Fitting a nanobody to a Sel1 repeat protein

A surface that mixes charged side chains, hydrophobic groups and exposed backbone poses a chemical problem: a binder has to cover the oily parts while replacing the hydrogen bonds that polar groups lose when water is pushed away. The site considered here, formed by helices and loops of a bacterial Sel1 repeat family protein, was such a surface.

Target sequence: MNETPSPRPLSQAGEEDKTRLLPPAGEERVEKFRATLVGSEPPAGASLALQTLWWEAKGDWQKAHACAQKDEGLTGSIVHAYLHRKEGDLSNARYWYNRAGRPPVEGPFEDEWAALAAELLSA

Starting nanobody: QLQLVESGGGLVQAGGSMRLSCAASRNIEHLITGWHRQAPGKQRELVAKIYYFLPDYADSVKGRFTISRDNTKNTVYLQMNSLKVEDTAVYYCAAKQTSSDKYYWGQGTQVTVSS

Structure prediction before any mutation:
């Protein structure tokens, strides 16, 4: 019974990104959080850092930035860095990454958003 | 430098359908993208926009127009159904950062709806 079942028949997502191999619980939590974006308000009980990501994904930069400013800890700093990287203010983004104790992030913005959401939802 | 190029416009009978496409020269994942229109003698107005997977529509086109975006092709689409004479306008593709009021604009494509 240790036979590896045949993989899904090369689901047309053969190009599926490697994160598909991550633990399902983490990916499922991010997908569930992403699904709340159809609503008009962030999920009840979401942290300020999660609300920052939520409002940014809604396209409301001002509300996102206000949430980030209210979070004075490390999680506030890292989402603040994300906001400034996305707007192209890289010197300000670097300041906030440094304040969060993290290296500056490069690459697709959606990948950073999902990684931050996964981290914040697991905390 | 972002460039936006519209295609798909033309002449169509009232009640007909038309699909506009906007090809972007660079990745648009981080941008609010959409369509504005300007009829003769009127101010340019928002028709539809999409950010992430969330569309938003002007009241005058809800239920008739559908915006979509394919980030792998850097392309934004506007499917226009049940067209009316008052939809006649130059349609402009637009993109902006969420943190800025400045727009990148395409050159526009004419849509003419005849009765």
């Amino acid at each position: 019974m240790n036979e590896t079942p045949s993989p899904r028949p090369l689901s047309q997502a053969g190009e599926e990104d490697k994160t598909r191999l991550l633990p399902p619980a983490g990916e499922e939590r991010v997908e569930k959080f992403r699904a709340t974006l159809v609503g008009s308000e962030p999920p009840a009980g979401a942290s300020l850092a999660l609300q920052t990501l939520w409002w940014e994904a809604k396209g409301d930069w001002q509300k996102a930035h206000a949430c980030a400013q209210k979070d004075e800890g490390l999680t506030g700093s890292i989402v603040h860095a994300y906001l400034h990287r996305k707007e192209g203010d890289l010197s300000n983004a670097r300041y906030w990454y440094n304040r969060a104790g993290r290296p500056p992030v490069e690459g697709p913005f959606e990948d950073e958003w999902a990684a931050l959401a996964a981290e914040l939802l697991s905390a | 430098q972002l460039q936006l190029v519209e295609s798909g416009g033309g002449l169509v009978q009232a009640g007909g359908s038309m699909r506009l496409s906007c090809a972007a020269s660079r990745n648009i994942e981080h941008l609010i993208t959409g369509w504005h229109r300007q009829a003769p003698g009127k101010q340019r107005e928002l028709v539809a926009k999409i950010y992430y997977f969330l569309p938003d529509y002007a009241d005058s086109v809800k239920g008739r127009f559908t915006i979509s975006r394919d980030n792998t092709k850097n392309t934004v689409y506007l499917q226009m159904n049940s067209l009316k004479v008052e939809d006649t306008a130059v349609y402009y593709c637009a993109a902006k950062q969420t943190s800025s009021d400045k727009y990148y604009w395409g050159q526009g494509t004419q849509v003419t709806v005849s009765s």

All structures and outcomes below came from computation, with nothing measured. Each variant made one swap in the parent sequence, meaning the best design up to that point. Residues are numbered sequentially along each chain, not by an antibody scheme.

The first swap, L54F, altered a CDR2 leucine that rested against target L37 and K58. Predicted binding was weaker. The variant could not be placed reliably on the target, so it is only an inference that the rigid ring fitted less well than a branched aliphatic chain.

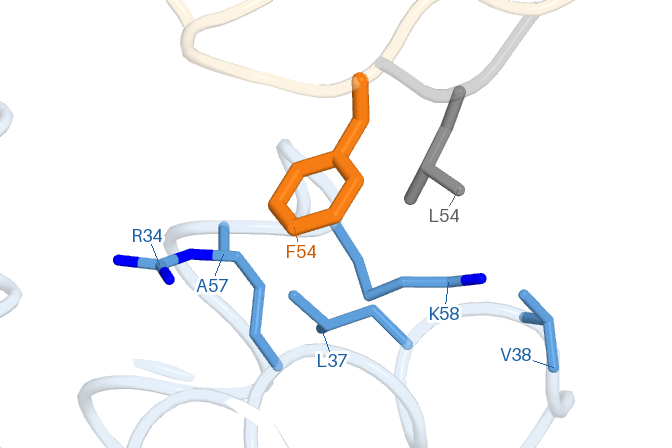
L54F beside target L37 and K58, with the old side chain in gray, the new one in orange and target residues in blue. In every panel, a dashed line is a polar contact in that particular model; the discussion ignores those that don't recur across predictions.

In CDR3, T98Y replaced a threonine lying against target G59. This variant was inferior by the score, and its contacts were uncertain. Glycine lets a partner come close to the backbone, which may have left little room for tyrosine.

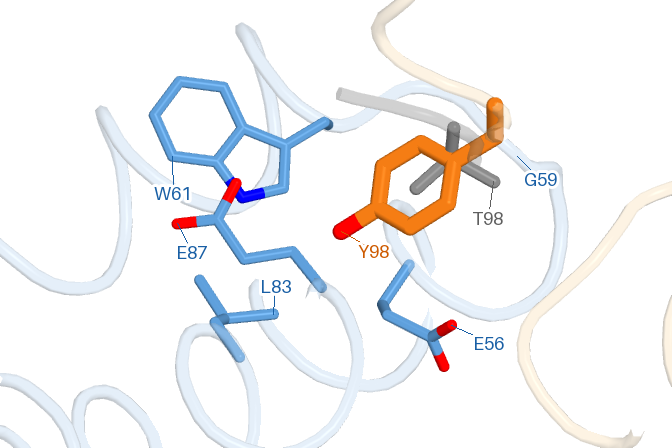
T98Y with target G59, W61 and E87.

Y51A cut back a CDR2 tyrosine that hydrogen-bonded to target E56 and K86 and lay along the stretch from E56 to G59. Predicted binding weakened. No dependable arrangement emerged, but a methyl group could hardly supply either the ring's surface or the hydroxyl's bonds.

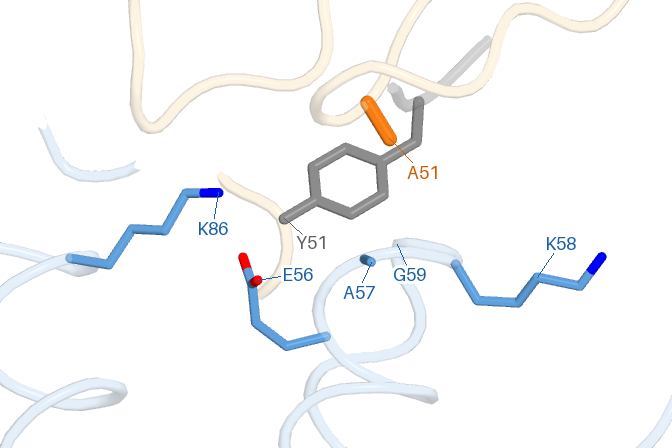
Y51A with target E56 through G59 and K86.

Y51L put leucine in place of the same tyrosine, facing target E56 and K86. It too was inferior by the score. Its position was unresolved, though the result suggested that hydrophobic bulk alone was not enough here.

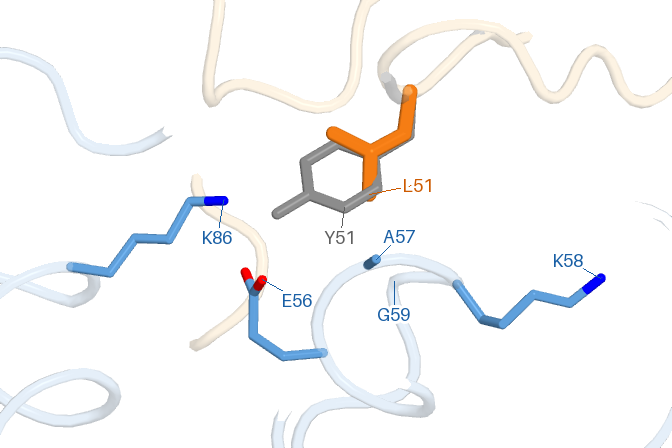
Y51L laid onto the parent's pose, near target E56 and K86.

S99H changed a CDR3 serine that touched target W61 and hydrogen-bonded to target E87. Predicted binding stayed about the same, and serine was kept. Histidine can also form hydrogen bonds, but the model was too uncertain to show whether it did.

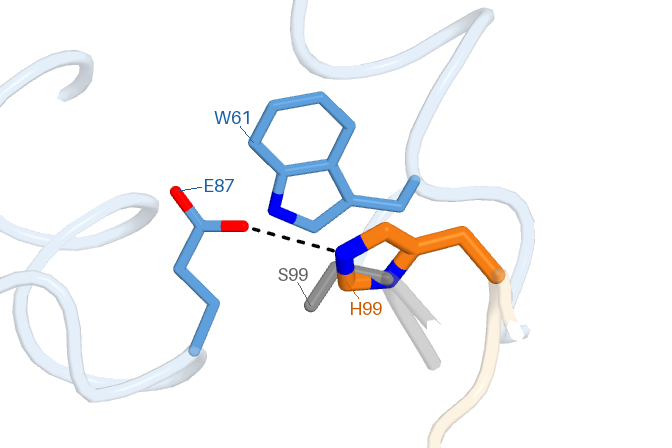
S99H beside target W61 and E87.

At the same contact with target W61 and E87, S99Y introduced tyrosine. The result was weaker predicted binding, without a trustworthy geometry. Perhaps a position that tolerated histidine could not accommodate the longer phenol.

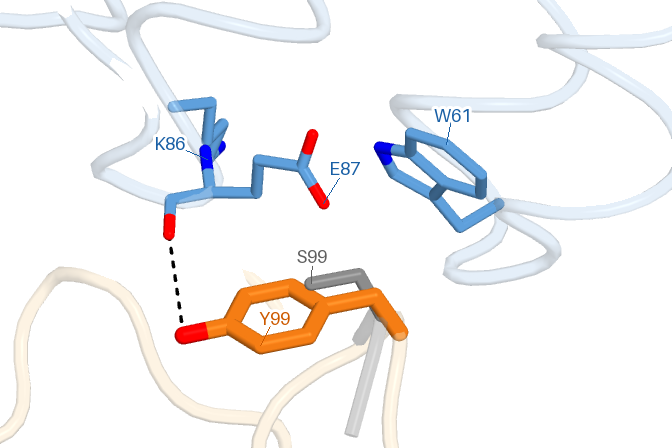
S99Y with target W61, K86 and E87.

E29D shortened a CDR1 glutamate that hydrogen-bonded to the backbone of target E110 while sitting near that residue's negative charge. The variant was about level by the score, so glutamate stayed. Aspartate only grazed target P108 and F109, while binder Y51 gained packing against target K86. The lost bond may have been offset by that gain or by reduced repulsion.

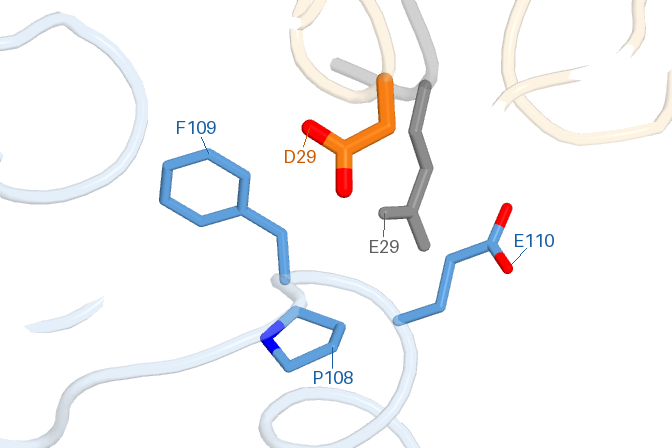
E29D near target P108, F109 and E110.

Y51G removed the whole side chain that linked target E56 and K86. Predicted binding was weaker, and the complex was poorly defined. As with alanine and leucine, loss of the ring and its hydroxyl was the likely cause.

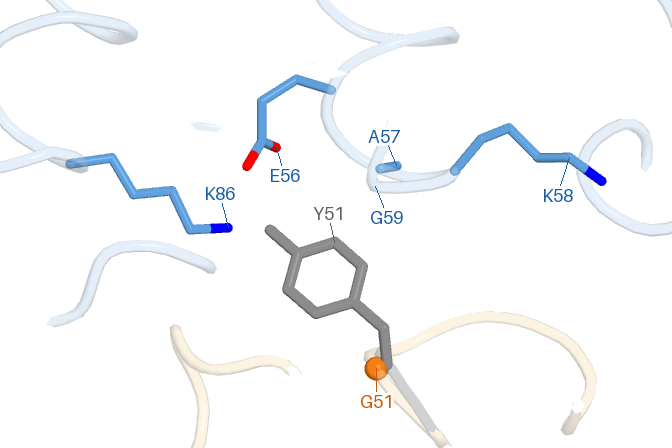
Y51G superposed on the parent's pose, with target E56 through G59 and K86.

T33L changed a CDR1 threonine that had no consistent contact with the target. Predicted binding was essentially unchanged, and the swap was not adopted. No new contacts could be assigned; the position probably lay outside the interface.

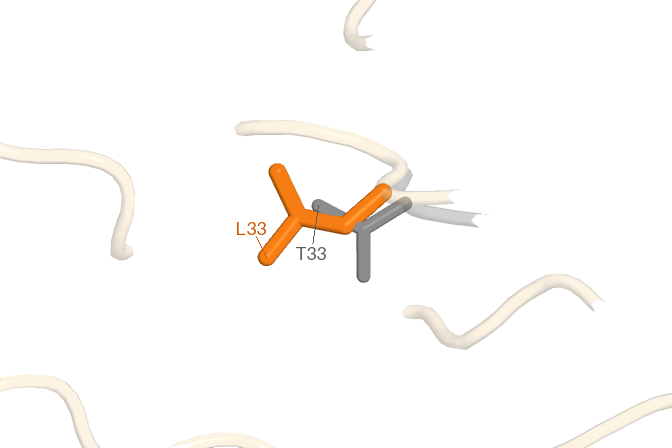
T33L, with no target residue close enough to be drawn.

E29R reversed the charge of the glutamate bonded to the backbone of target E110. By the score it was inferior, and it had no reliable placement. Arginine might attract that target side chain, but it cannot accept a backbone hydrogen bond as a carboxylate can.

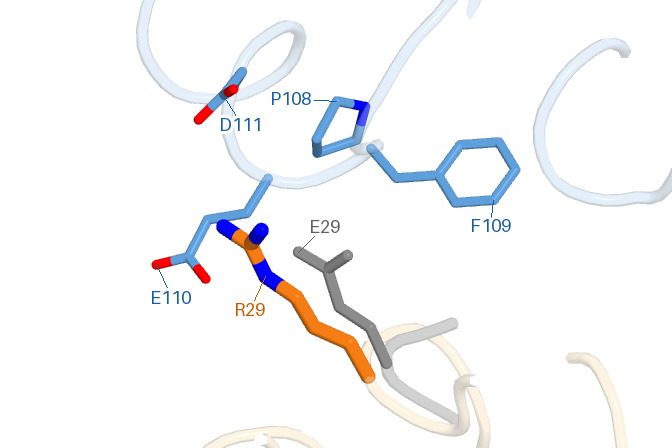
E29R laid onto the parent's pose, beside target P108 through D111.

Q97R replaced a CDR3 glutamine that leaned on target E87. Predicted binding was stronger, and this variant became the parent sequence. Arginine hydrogen-bonded to the backbone of target K86 and E87. Its reach and its donor groups probably suited those carbonyls, and its positive charge may have helped near the target's glutamate.

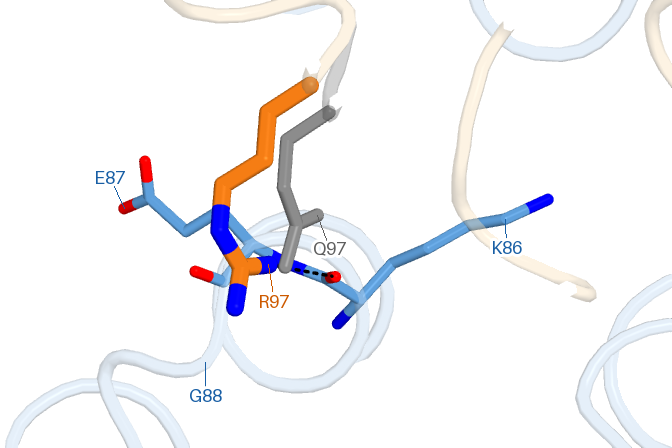
Q97R with target K86, E87 and G88.

E29N put a neutral amide in place of the glutamate, which now lay against target P108 and F109 and bonded to the backbone of target F109 and E110. Predicted binding was far weaker, with no settled geometry. Since the similarly sized aspartate had been tolerated in the earlier parent, the missing negative charge was a plausible cause.

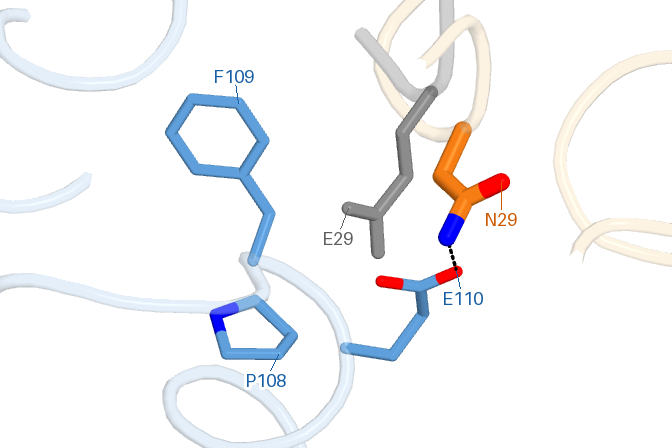
E29N beside target P108, F109 and E110.

In CDR1, H30N exchanged a histidine that touched target K86 and F109. The variant was superior by the score and was carried forward together with Q97R. Asparagine kept both contacts and added a hydrogen bond to the backbone of target K86, while binder R97 lost its own bond there. The compact amide was perhaps the better-placed partner.

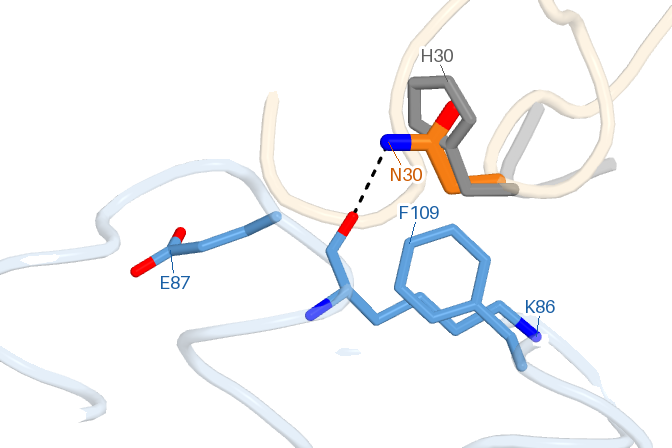
H30N with target K86, E87 and F109.

E29Y brought an aromatic ring to the glutamate's site along target P108 to E110. It was far inferior by the score. Its contacts could not be established, but extra packing surface apparently did not substitute for a carboxylate.

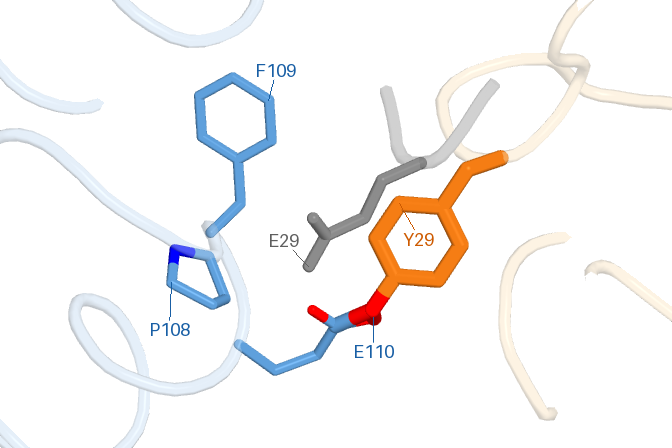
E29Y near target P108, F109 and E110.

E29R was then made in the updated parent sequence, where glutamate still bonded to the backbone of target F109 and E110. Predicted binding again came out weaker. Arginine touched target E110 and formed a salt bridge with it, but binder N30 lost its backbone bond to target K86, and binder Y51 and Y52 lost packing against target E56 and A57, respectively. One attractive charge pair seemingly did not repay the disruption elsewhere.

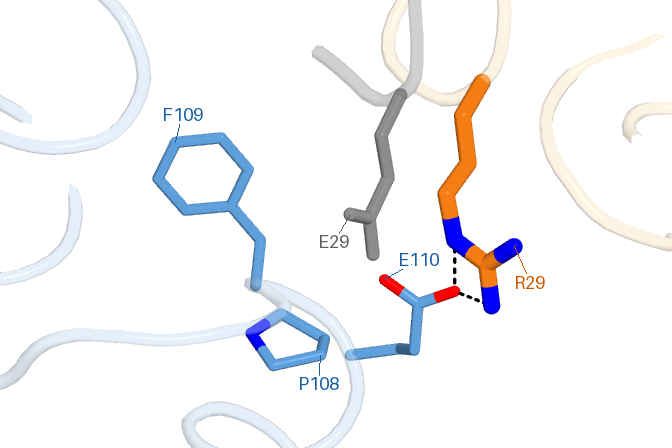
E29R with target P108, F109 and E110.

T98S took a methyl group from the threonine resting on target G59. Predicted binding became far weaker, and no clear complex emerged. With tyrosine also disfavored, threonine's small branched shape may have filled the gap or steadied the loop, although its contacts did not explain so large a drop.

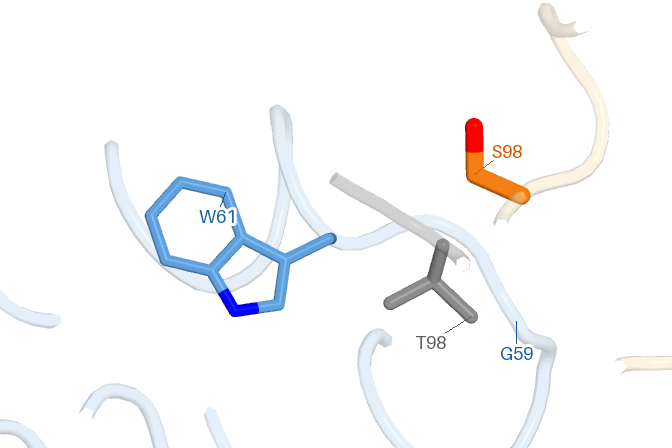
T98S beside target G59 and W61.

N30Y enlarged the asparagine that touched target F109 and bonded to the backbone of target K86. The variant was far inferior by the score, and its placement was doubtful. Tyrosine, larger than either histidine or asparagine, probably prevented a close approach to that backbone.

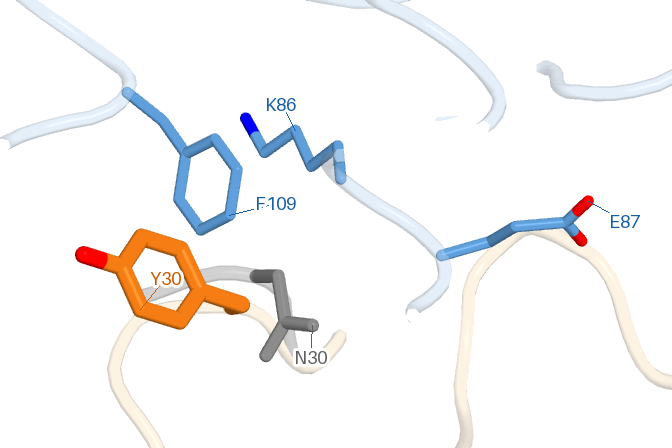
N30Y with target K86, E87 and F109.

L54H replaced the leucine whose contact in this parent was target L37. Much weaker predicted binding followed, with no dependable contacts to inspect. Both rings tried here may have had an unsuitable shape, and histidine also brought polarity to a hydrophobic contact.

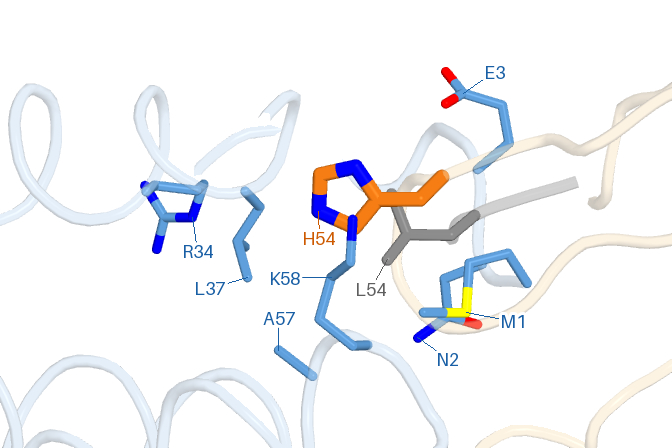
L54H near target R34, L37, A57 and K58.

Y52N shrank a CDR2 tyrosine that sat against target A57 and W113. Predicted binding was far stronger, and the swap was kept. Asparagine hydrogen-bonded to the backbone of target A57 and to target K86, while binder F53 left target R34 and L37 and lay against target E110. A short polar side chain likely satisfied groups that the ring had not.

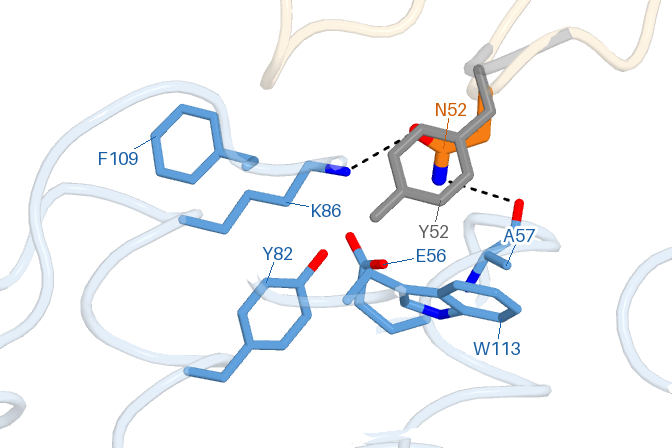
Y52N with target A57, K86 and W113.

This last variant, carrying Q97R, H30N and Y52N, was the best overall. Its predicted binding was far stronger than that of the start, and its interface was modelled with confidence.

Final nanobody: QLQLVESGGGLVQAGGSMRLSCAASRNIENLITGWHRQAPGKQRELVAKIYNFLPDYADSVKGRFTISRDNTKNTVYLQMNSLKVEDTAVYYCAAKRTSSDKYYWGQGTQVTVSS

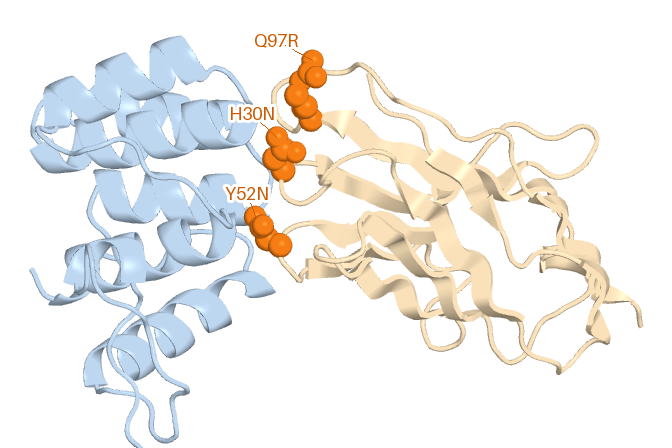
The whole final complex, with the target in pale blue, the binder in pale orange and side chains that differ from the start as orange spheres.

The predictions favored a binder organized around target K86 and nearby exposed backbone. Short amides at binder positions 30 and 52 supplied hydrogen bonds there, while tyrosine at 51 linked target E56 and K86 and covered the neighboring surface. Position 29 was best left acidic despite the nearby target E110, with glutamate reaching the backbone of target F109 and E110. Arginine was preferred to glutamine at binder position 97, although it held no steady contact in the final model.

Around that core, the predictions favored modest side chains: binder L54 against target L37, binder T98 against target G59, and binder S99 beside target W61 and E87, where histidine was also tolerated. They disfavored removing the binder's tyrosine at 51, giving up the acid at 29 even for a salt bridge, trimming the threonine at 98, putting a ring at 54, and placing tyrosine at 30, 98 or 99.